# Side-chain substitutions in a minibinder against a Mut7-C protein

A lone tyrosine stands on one helix of the binding site on the target, an archaeal Mut7-C RNAse domain-containing protein. An 83-residue minibinder meets this site with two helices. All structures and outcomes here are computed predictions, and none comes from an experiment.

Target: MRFLVDGMLGGLARWLRILGQDVRYDASTKDNELLRIAHEENMVLLTRDDELYRRAIARKIPTALVLGETEEERVAQIASTFGVDLDVNMAETRCPECGSGLKETPKSDVADAVPQASLRLYDRFWKCTKQNCGKVYWVGSHWNRIRQTLEEAKKLAS

Starting binder: QEAFKELRELAEEKEELAEQKERMEEFLRNLKRAYRRIRRALRRLERKGGGRKTRRYRFLRRQKKHAKQSIRIVERALRRQKQ

This is the structural model for those sequences.
């Protein structure tokens, strides 16, 4: 599923990328440009703005009005509406910051980008494939918080 | 040459409108599936003691209302395209 996310929903964009979705997000994109991009690129528009939502529907653009007040509520709504799997698969996860693919990368190739404590504790690392991003990720203590939030989202969606 | 160009442009516009309609019809099918799932989840909670007082129940009620409204809006938009 390809999503275009309103500038007020950066957190949701990151969550959907973690869940393997192709997500476009730019906080500075204006409403008319959002409508144009969603139409031309066949993306589902996600917004909290009721007026933008109604304009999108009138233009035959699939869109959702995001209702949740918490990240788990927002993720649960989108997952249930569009059939997004709430389990994380690292082979399908996208970079939360830029949306590009991740590639599992040997520890020796990312050692200069990872804190020494994490290099000692963890063996598996994933690097963003976009050259000017290159962020490195691993399943550490932050991951447990991600998993807990997704478990809450599953409870809300079921 | 001008007449042929105008006919081509009209044919391309028709094809674009048909593609837009098909995307909206698929979106409508997805909304209806989500609406049915939400209704089932709400009925399950309604059968449990205290289920109507949960945060999950209140959230699902809001989703149901919005999904029903969205279905109506999308159906109206699709009806206007048939003209």
């Amino acid at each position: 599923m390809r999503f275009l996310v309103d500038g007020m929903l950066g957190g949701l964009a990151r969550w959907l990328r973690i869940l393997g979705q192709d997500v476009r997000y730019d906080a500075s994109t204006k409403d008319n440009e959002l409508l144009r991009i969603a139409h031309e690129e066949n993306m589902v528009l996600l917004t909290r703005d009721d007026e933008l939502y109604r304009r999108a529907i009138a233009r035959k653009i699939p869109t959702a009005l995001v209702l949740g007040e918490t990240e788990e509520e927002r993720v649960a709504q989108i997952a249930s509406t569009f059939g997004v799997d709430l389990d994380v698969n690292m082979a399908e996860t996208r970079c939360p910051e830029c949306g590009s693919g991740l590639k599992e990368t040997p520890k020796s190739d990312v050692a200069d980008a990872v804190p020494q404590a994490s290099l000692r504790l963890y063996d598996r690392f994933w690097k963003c494939t976009k050259q000017n991003c290159g962020k490195v990720y691993w399943v550490g203590s932050h991951w447990n918080r991600i998993r807990q939030t997704l478990e809450e989202a599953k409870k809300l969606a079921s | 040459q001008e007449a042929f160009k105008e006919l081509r442009e009209l044919a391309e516009e028709k094809e674009e409108l048909a593609e837009q309609k098909e995307r909206m019809e698929e979106f409508l099918r997805n909304l209806k599936r989500a609406y049915r799932r939400i209704r089932r989840a709400l009925r399950r909670l309604e059968r449990k003691g205290g289920g109507r007082k949960t945060r999950r129940y209140r959230f699902l009620r809001r989703q149901k209302k919005h999904a029903k409204q969205s279905i109506r809006i999308v159906e109206r938009a699709l009806r206007r395209q048939k003209q």

The tyrosine, target Tyr53, faces the binder's second helix, while the first helix runs past target Lys60, Pro62 and Phe82. Each mutant is made from and compared with the incumbent, the best design so far.

## 1. Q20L

Carrying Q20L, the binder is predicted to bind about as well as the incumbent. Gln20, on its first helix, hydrogen-bonds to target His39 and rests against His39 and Lys60. Leucine keeps the packing without the hydrogen bond, suggesting that the bond contributes little. The starting design stays.

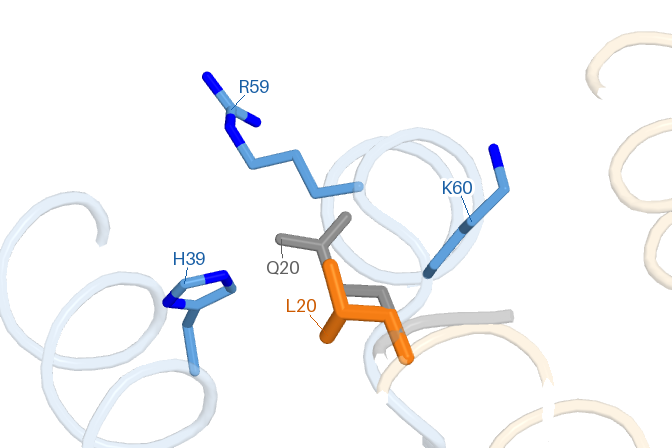
Q20L, with the old side chain gray, the new one orange, and target His39, Arg59 and Lys60 blue. Dashes in these pictures mark polar contacts in a single prediction; the text follows the consensus of the predictions, so the two can differ.

## 2. F27D

Predicted binding after F27D is far worse than the incumbent's. Binder Phe27, on the first helix, nestles among target Ile57, Pro62, Thr63 and Phe82. With aspartate the binder cannot be placed reliably, probably because a carboxylate sheds water at great cost on this largely nonpolar patch.

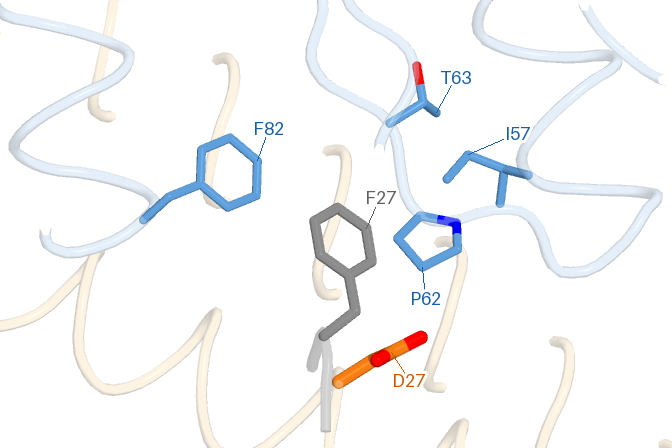
F27D overlaid on the incumbent's pose, with target Ile57, Pro62, Thr63 and Phe82.

## 3. L60N

According to the prediction, L60N makes the binder far worse at holding the target. Leu60, on its second helix, only grazes target Leu156, yet the mutant has no dependable binding mode. That contact hardly explains the loss; leucine may instead support the binder's own fold.

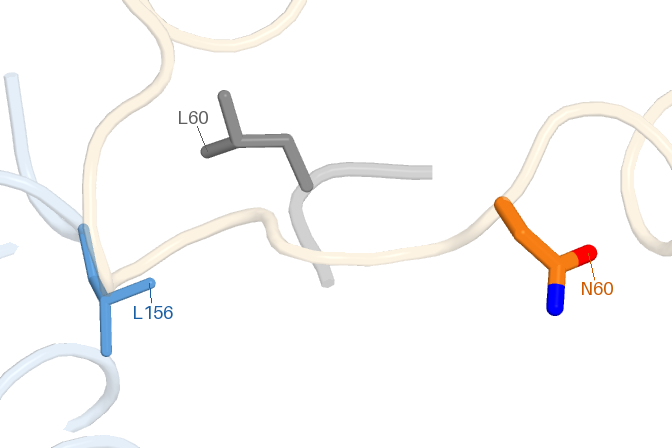
L60N overlaid on the incumbent's pose, with target Leu156.

## 4. S70G

When S70G is introduced, the modelled complex is about as tight as before. Binder Ser70, on the second helix, hydrogen-bonds to target Tyr53, which glycine merely brushes. The bond appears dispensable, but the substitution is not kept.

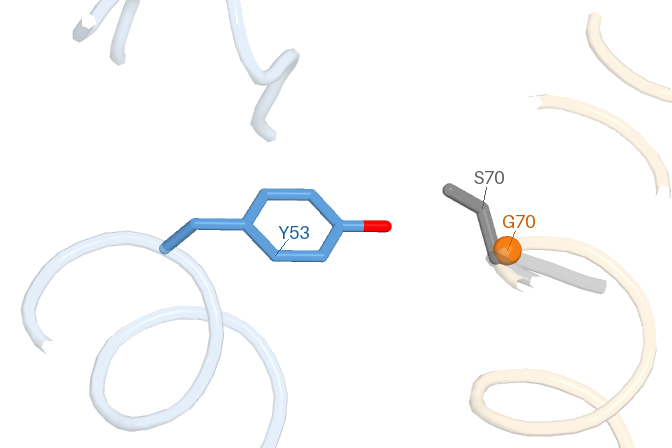
S70G beside target Tyr53.

## 5. F27V

As a result of F27V, predicted affinity is lost. The binder's position becomes uncertain without the ring that lay against target Pro62 and Phe82. Valine costs less than aspartate, plausibly because it is nonpolar, but seems too small to fill the space.

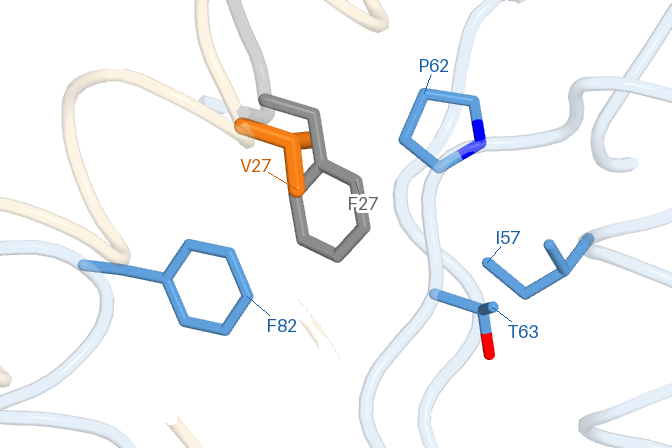
F27V among target Ile57, Pro62, Thr63 and Phe82.

## 6. R23E, L60N and I73A

Carrying R23E, L60N and I73A, the binder is expected to bind far more weakly, and no convincing complex emerges. In the incumbent, binder Arg23 hydrogen-bonds to target Asn42, and binder Ile73 leans on target Ile57. L60N alone already causes a large loss, so the charge reversal and the truncation cannot be judged.

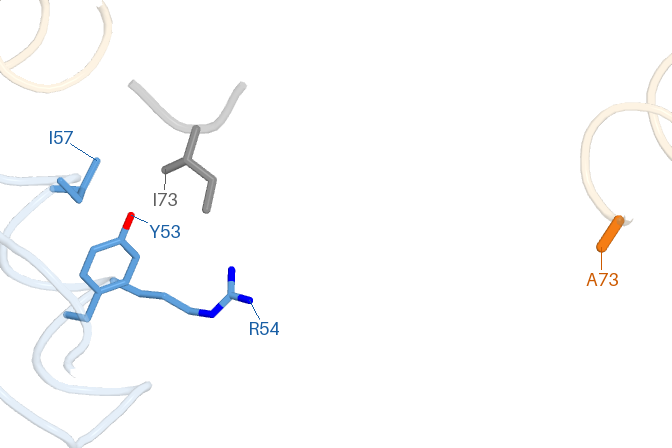
I73A overlaid on the incumbent's pose, with target Tyr53, Arg54 and Ile57.

## 7. F27Q

Computed binding after F27Q is far worse than the incumbent's, with no well-defined interface. Glutamine is uncharged and longer than valine, but its polar amide is presumably a poor replacement for a ring against target Ile57, Pro62 and Phe82.

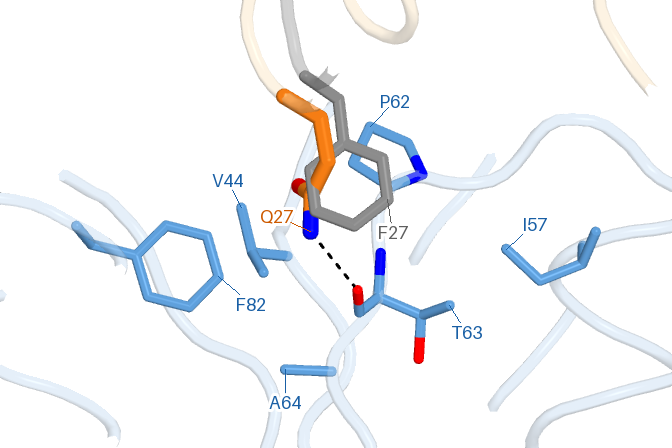
F27Q with target Val44, Ile57, Pro62, Thr63, Ala64 and Phe82.

## 8. Q20T

According to the prediction, Q20T makes the binder better at holding the target. Threonine gives up glutamine's contacts with target His39 and retains the packing against Lys60. These contacts do not explain the gain, although they again suggest that the hydrogen bond is unnecessary. This mutant becomes the incumbent.

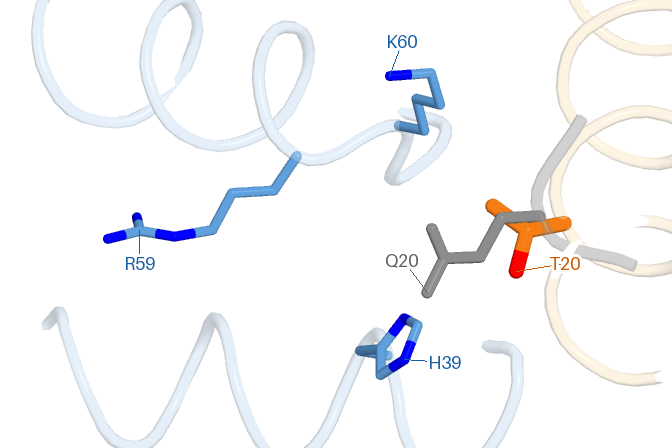
Q20T near target His39, Arg59 and Lys60.

## 9. F27G, R55Y and Q63S

When F27G, R55Y and Q63S are introduced, the modelled complex is far weaker and its geometry unreliable. The binder loses the Phe27 ring, the Arg55 charge that pairs with target Glu72 and Glu73, and the Gln63 side chain that meets target Gln77. Earlier mutants make F27G a likely contributor, but its share is not isolated.

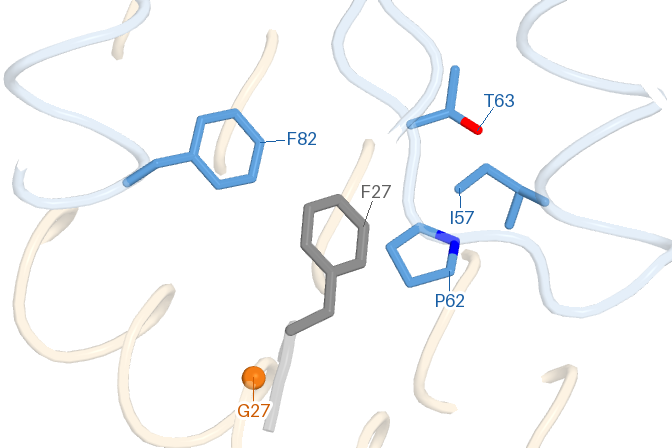
F27G overlaid on the incumbent's pose, with target Ile57, Pro62, Thr63 and Phe82.

## 10. M24R

As a result of M24R, much predicted affinity is lost. Binder Met24, on the first helix, lies along the target loop of Lys60, Ile61 and Pro62. Arginine leaves no trustworthy placement, perhaps because its charge suits neither the nonpolar surface nor the nearby lysine.

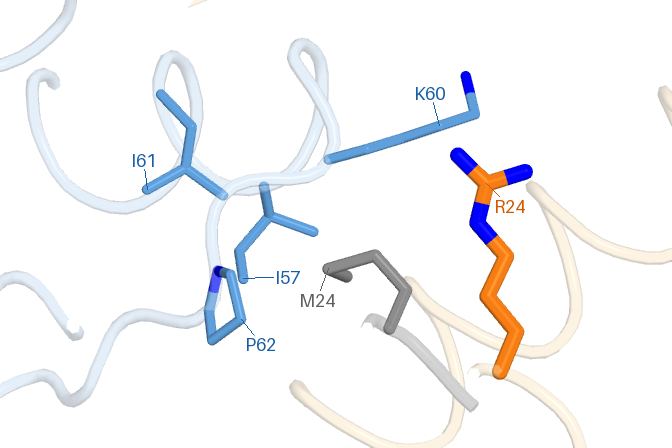
M24R overlaid on the incumbent's pose, with target Ile57, Lys60, Ile61 and Pro62.

## 11. M24L, R62K and Q63L

Carrying M24L, R62K and Q63L, the binder is predicted to be on par with the incumbent, which stays. Of methionine's target partners, binder Leu24 keeps only Lys60. Binder Lys62 loses arginine's salt bridge to target Glu73 and just skims Leu67 and Glu69, while binder Leu63 still meets target Gln77. Binder Arg23 gains a hydrogen bond to the backbone of target Asn42, so small losses and gains may cancel.

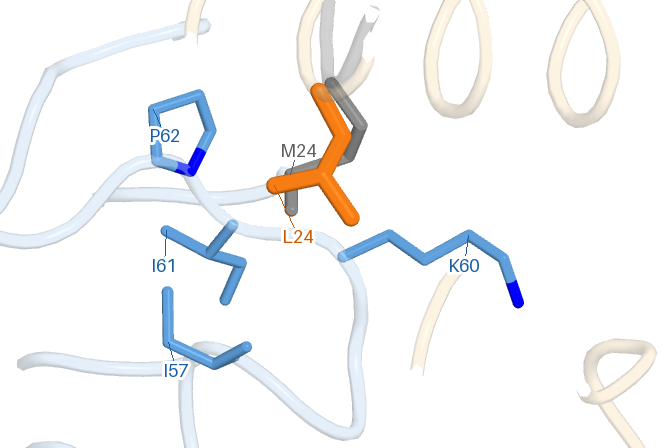
M24L beside target Ile57, Lys60, Ile61 and Pro62.

## 12. L31K

Predicted binding after L31K is far worse than the incumbent's, and the docking becomes uncertain. Binder Leu31, on the first helix, scarcely reaches target Thr81, so direct contact explains little. Lysine may bring a charge into a sheltered part of the binder or interface.

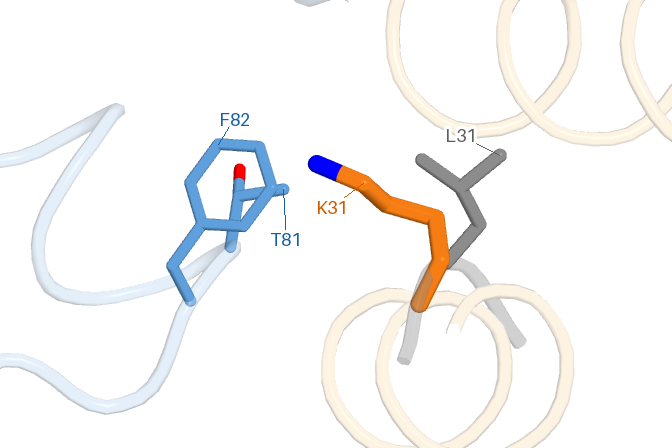
L31K overlaid on the incumbent's pose, with target Thr81 and Phe82.

## 13. F27Q in the Q20T background

According to the prediction, F27Q again makes the binder far worse at holding the target. Here binder Phe27 sits against target Pro62, Thr63 and Phe82, and glutamine yields no credible arrangement. Q20T evidently does not compensate for the missing ring.

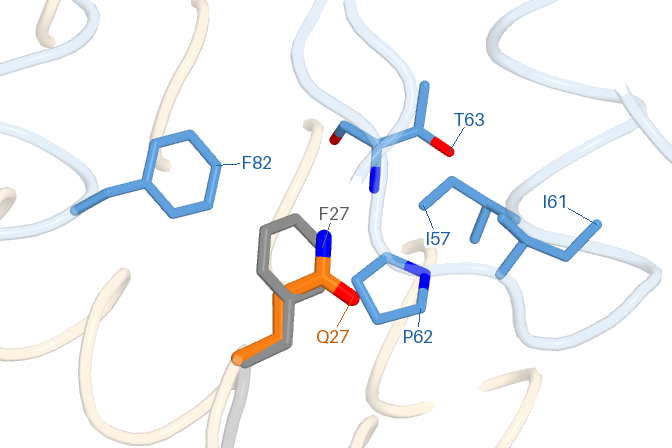
F27Q overlaid on the incumbent's pose, with target Ile57, Ile61, Pro62, Thr63 and Phe82.

## 14. I73L

When I73L is introduced, the modelled complex is far tighter. On the binder's second helix, Ile73 contacts target Ile57, whereas leucine reaches target Tyr53. Binder Ala77 now settles against that isoleucine. Leucine branches farther from the backbone, which may fit the tyrosine ring better, and it also generally favors helices. This mutant becomes the incumbent.

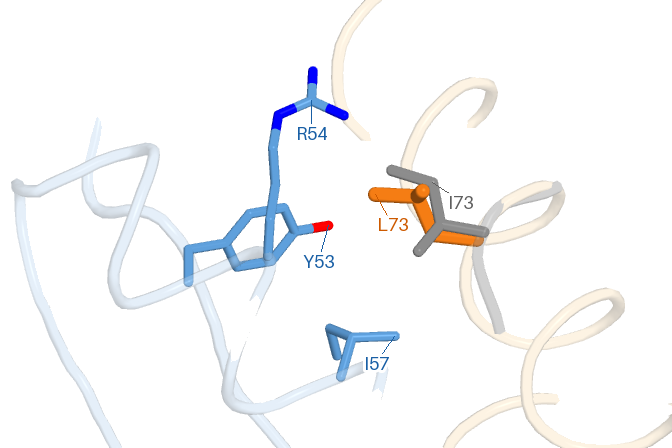
I73L beside target Tyr53, Arg54 and Ile57.

## 15. L73V

As a result of L73V, predicted affinity falls. Valine, β-branched like isoleucine, returns from target Tyr53 to Ile57, supporting the inference that shape matters. Binder Phe27, Arg55 and His66 also lose packing against target Ile57, Glu72 and Tyr53, respectively, although binder Arg56 gains packing against target Ser158. Leucine stays.

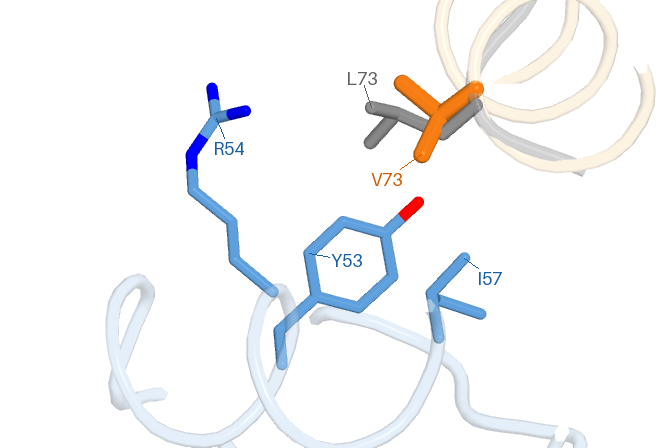
L73V beside target Tyr53, Arg54 and Ile57.

## 16. M24F, R56K and Q69R

Computed binding after M24F, R56K and Q69R is better than the incumbent's. Binder Phe24 keeps methionine's loop contacts and extends to target Ile57. Binder Lys56 preserves hydrogen bonds to the backbone of target Lys155 and Ser158, adding packing against Lys155 and a further bond to Ser158. Binder Arg69 replaces a glutamine with no steady partner and forms a salt bridge with target Asp50, though it approaches the like-charged target Arg54.

Meanwhile, binder Thr20 and Phe27 lose their packing against target Lys60 and Ile57, respectively. No substitution can be credited alone, and all three are carried forward.

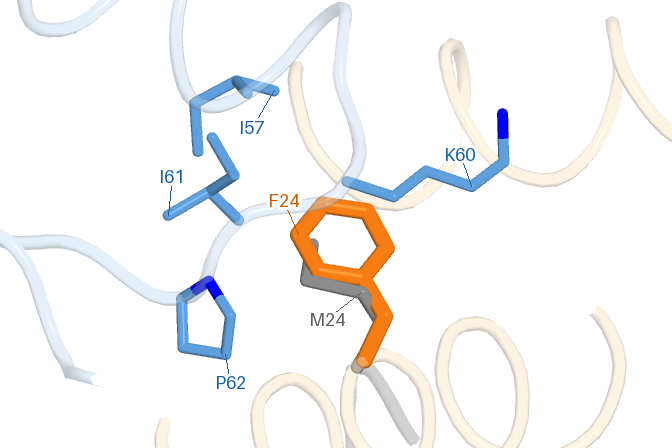
M24F with target Ile57, Lys60, Ile61 and Pro62.

## What the target wants from a binder

The best design combines Q20T, M24F, R56K, Q69R and I73L. It is predicted to bind far better than the starting design, through a confidently modelled interface.

Final binder: QEAFKELRELAEEKEELAETKERFEEFLRNLKRAYRRIRRALRRLERKGGGRKTRKYRFLRRQKKHAKRSIRLVERALRRQKQ

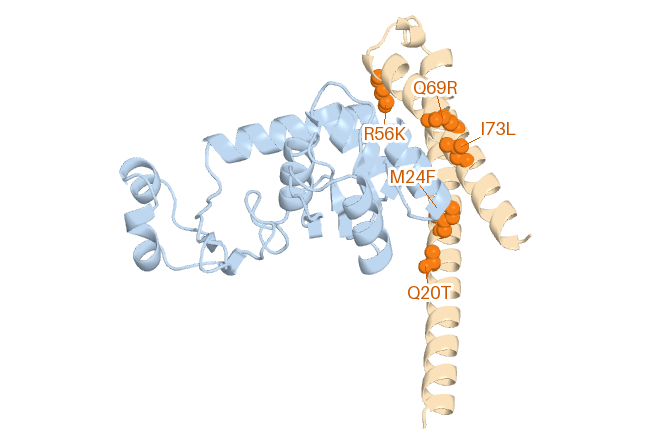
The final complex, with the target pale blue, the binder pale orange, and side chains that differ from the start as orange spheres.

On the binder's first helix, the predictions favor phenylalanine at 27 against target Pro62, Thr63 and Phe82, and a sizeable nonpolar residue at 24 along the target's Lys60 loop. They prefer threonine at binder position 20, for unclear reasons.

On the second helix, they favor leucine at 73 against target Tyr53. The best model also pairs binder Arg55 and Arg62 with target Glu73, binder Arg69 with target Asp50, and binder Lys56 with the target's C-terminal backbone, while binder Phe59 and His66 add packing. None of these supporting contacts is tested alone.

The predictions disfavor small or polar residues at binder position 27, arginine at 24 and β-branching at 73. They also warn against polar replacements for binder Leu31 and Leu60, despite their slight contact with the target. The hydrogen bonds from binder positions 20 and 70 appear expendable, whereas well-shaped nonpolar packing appears central.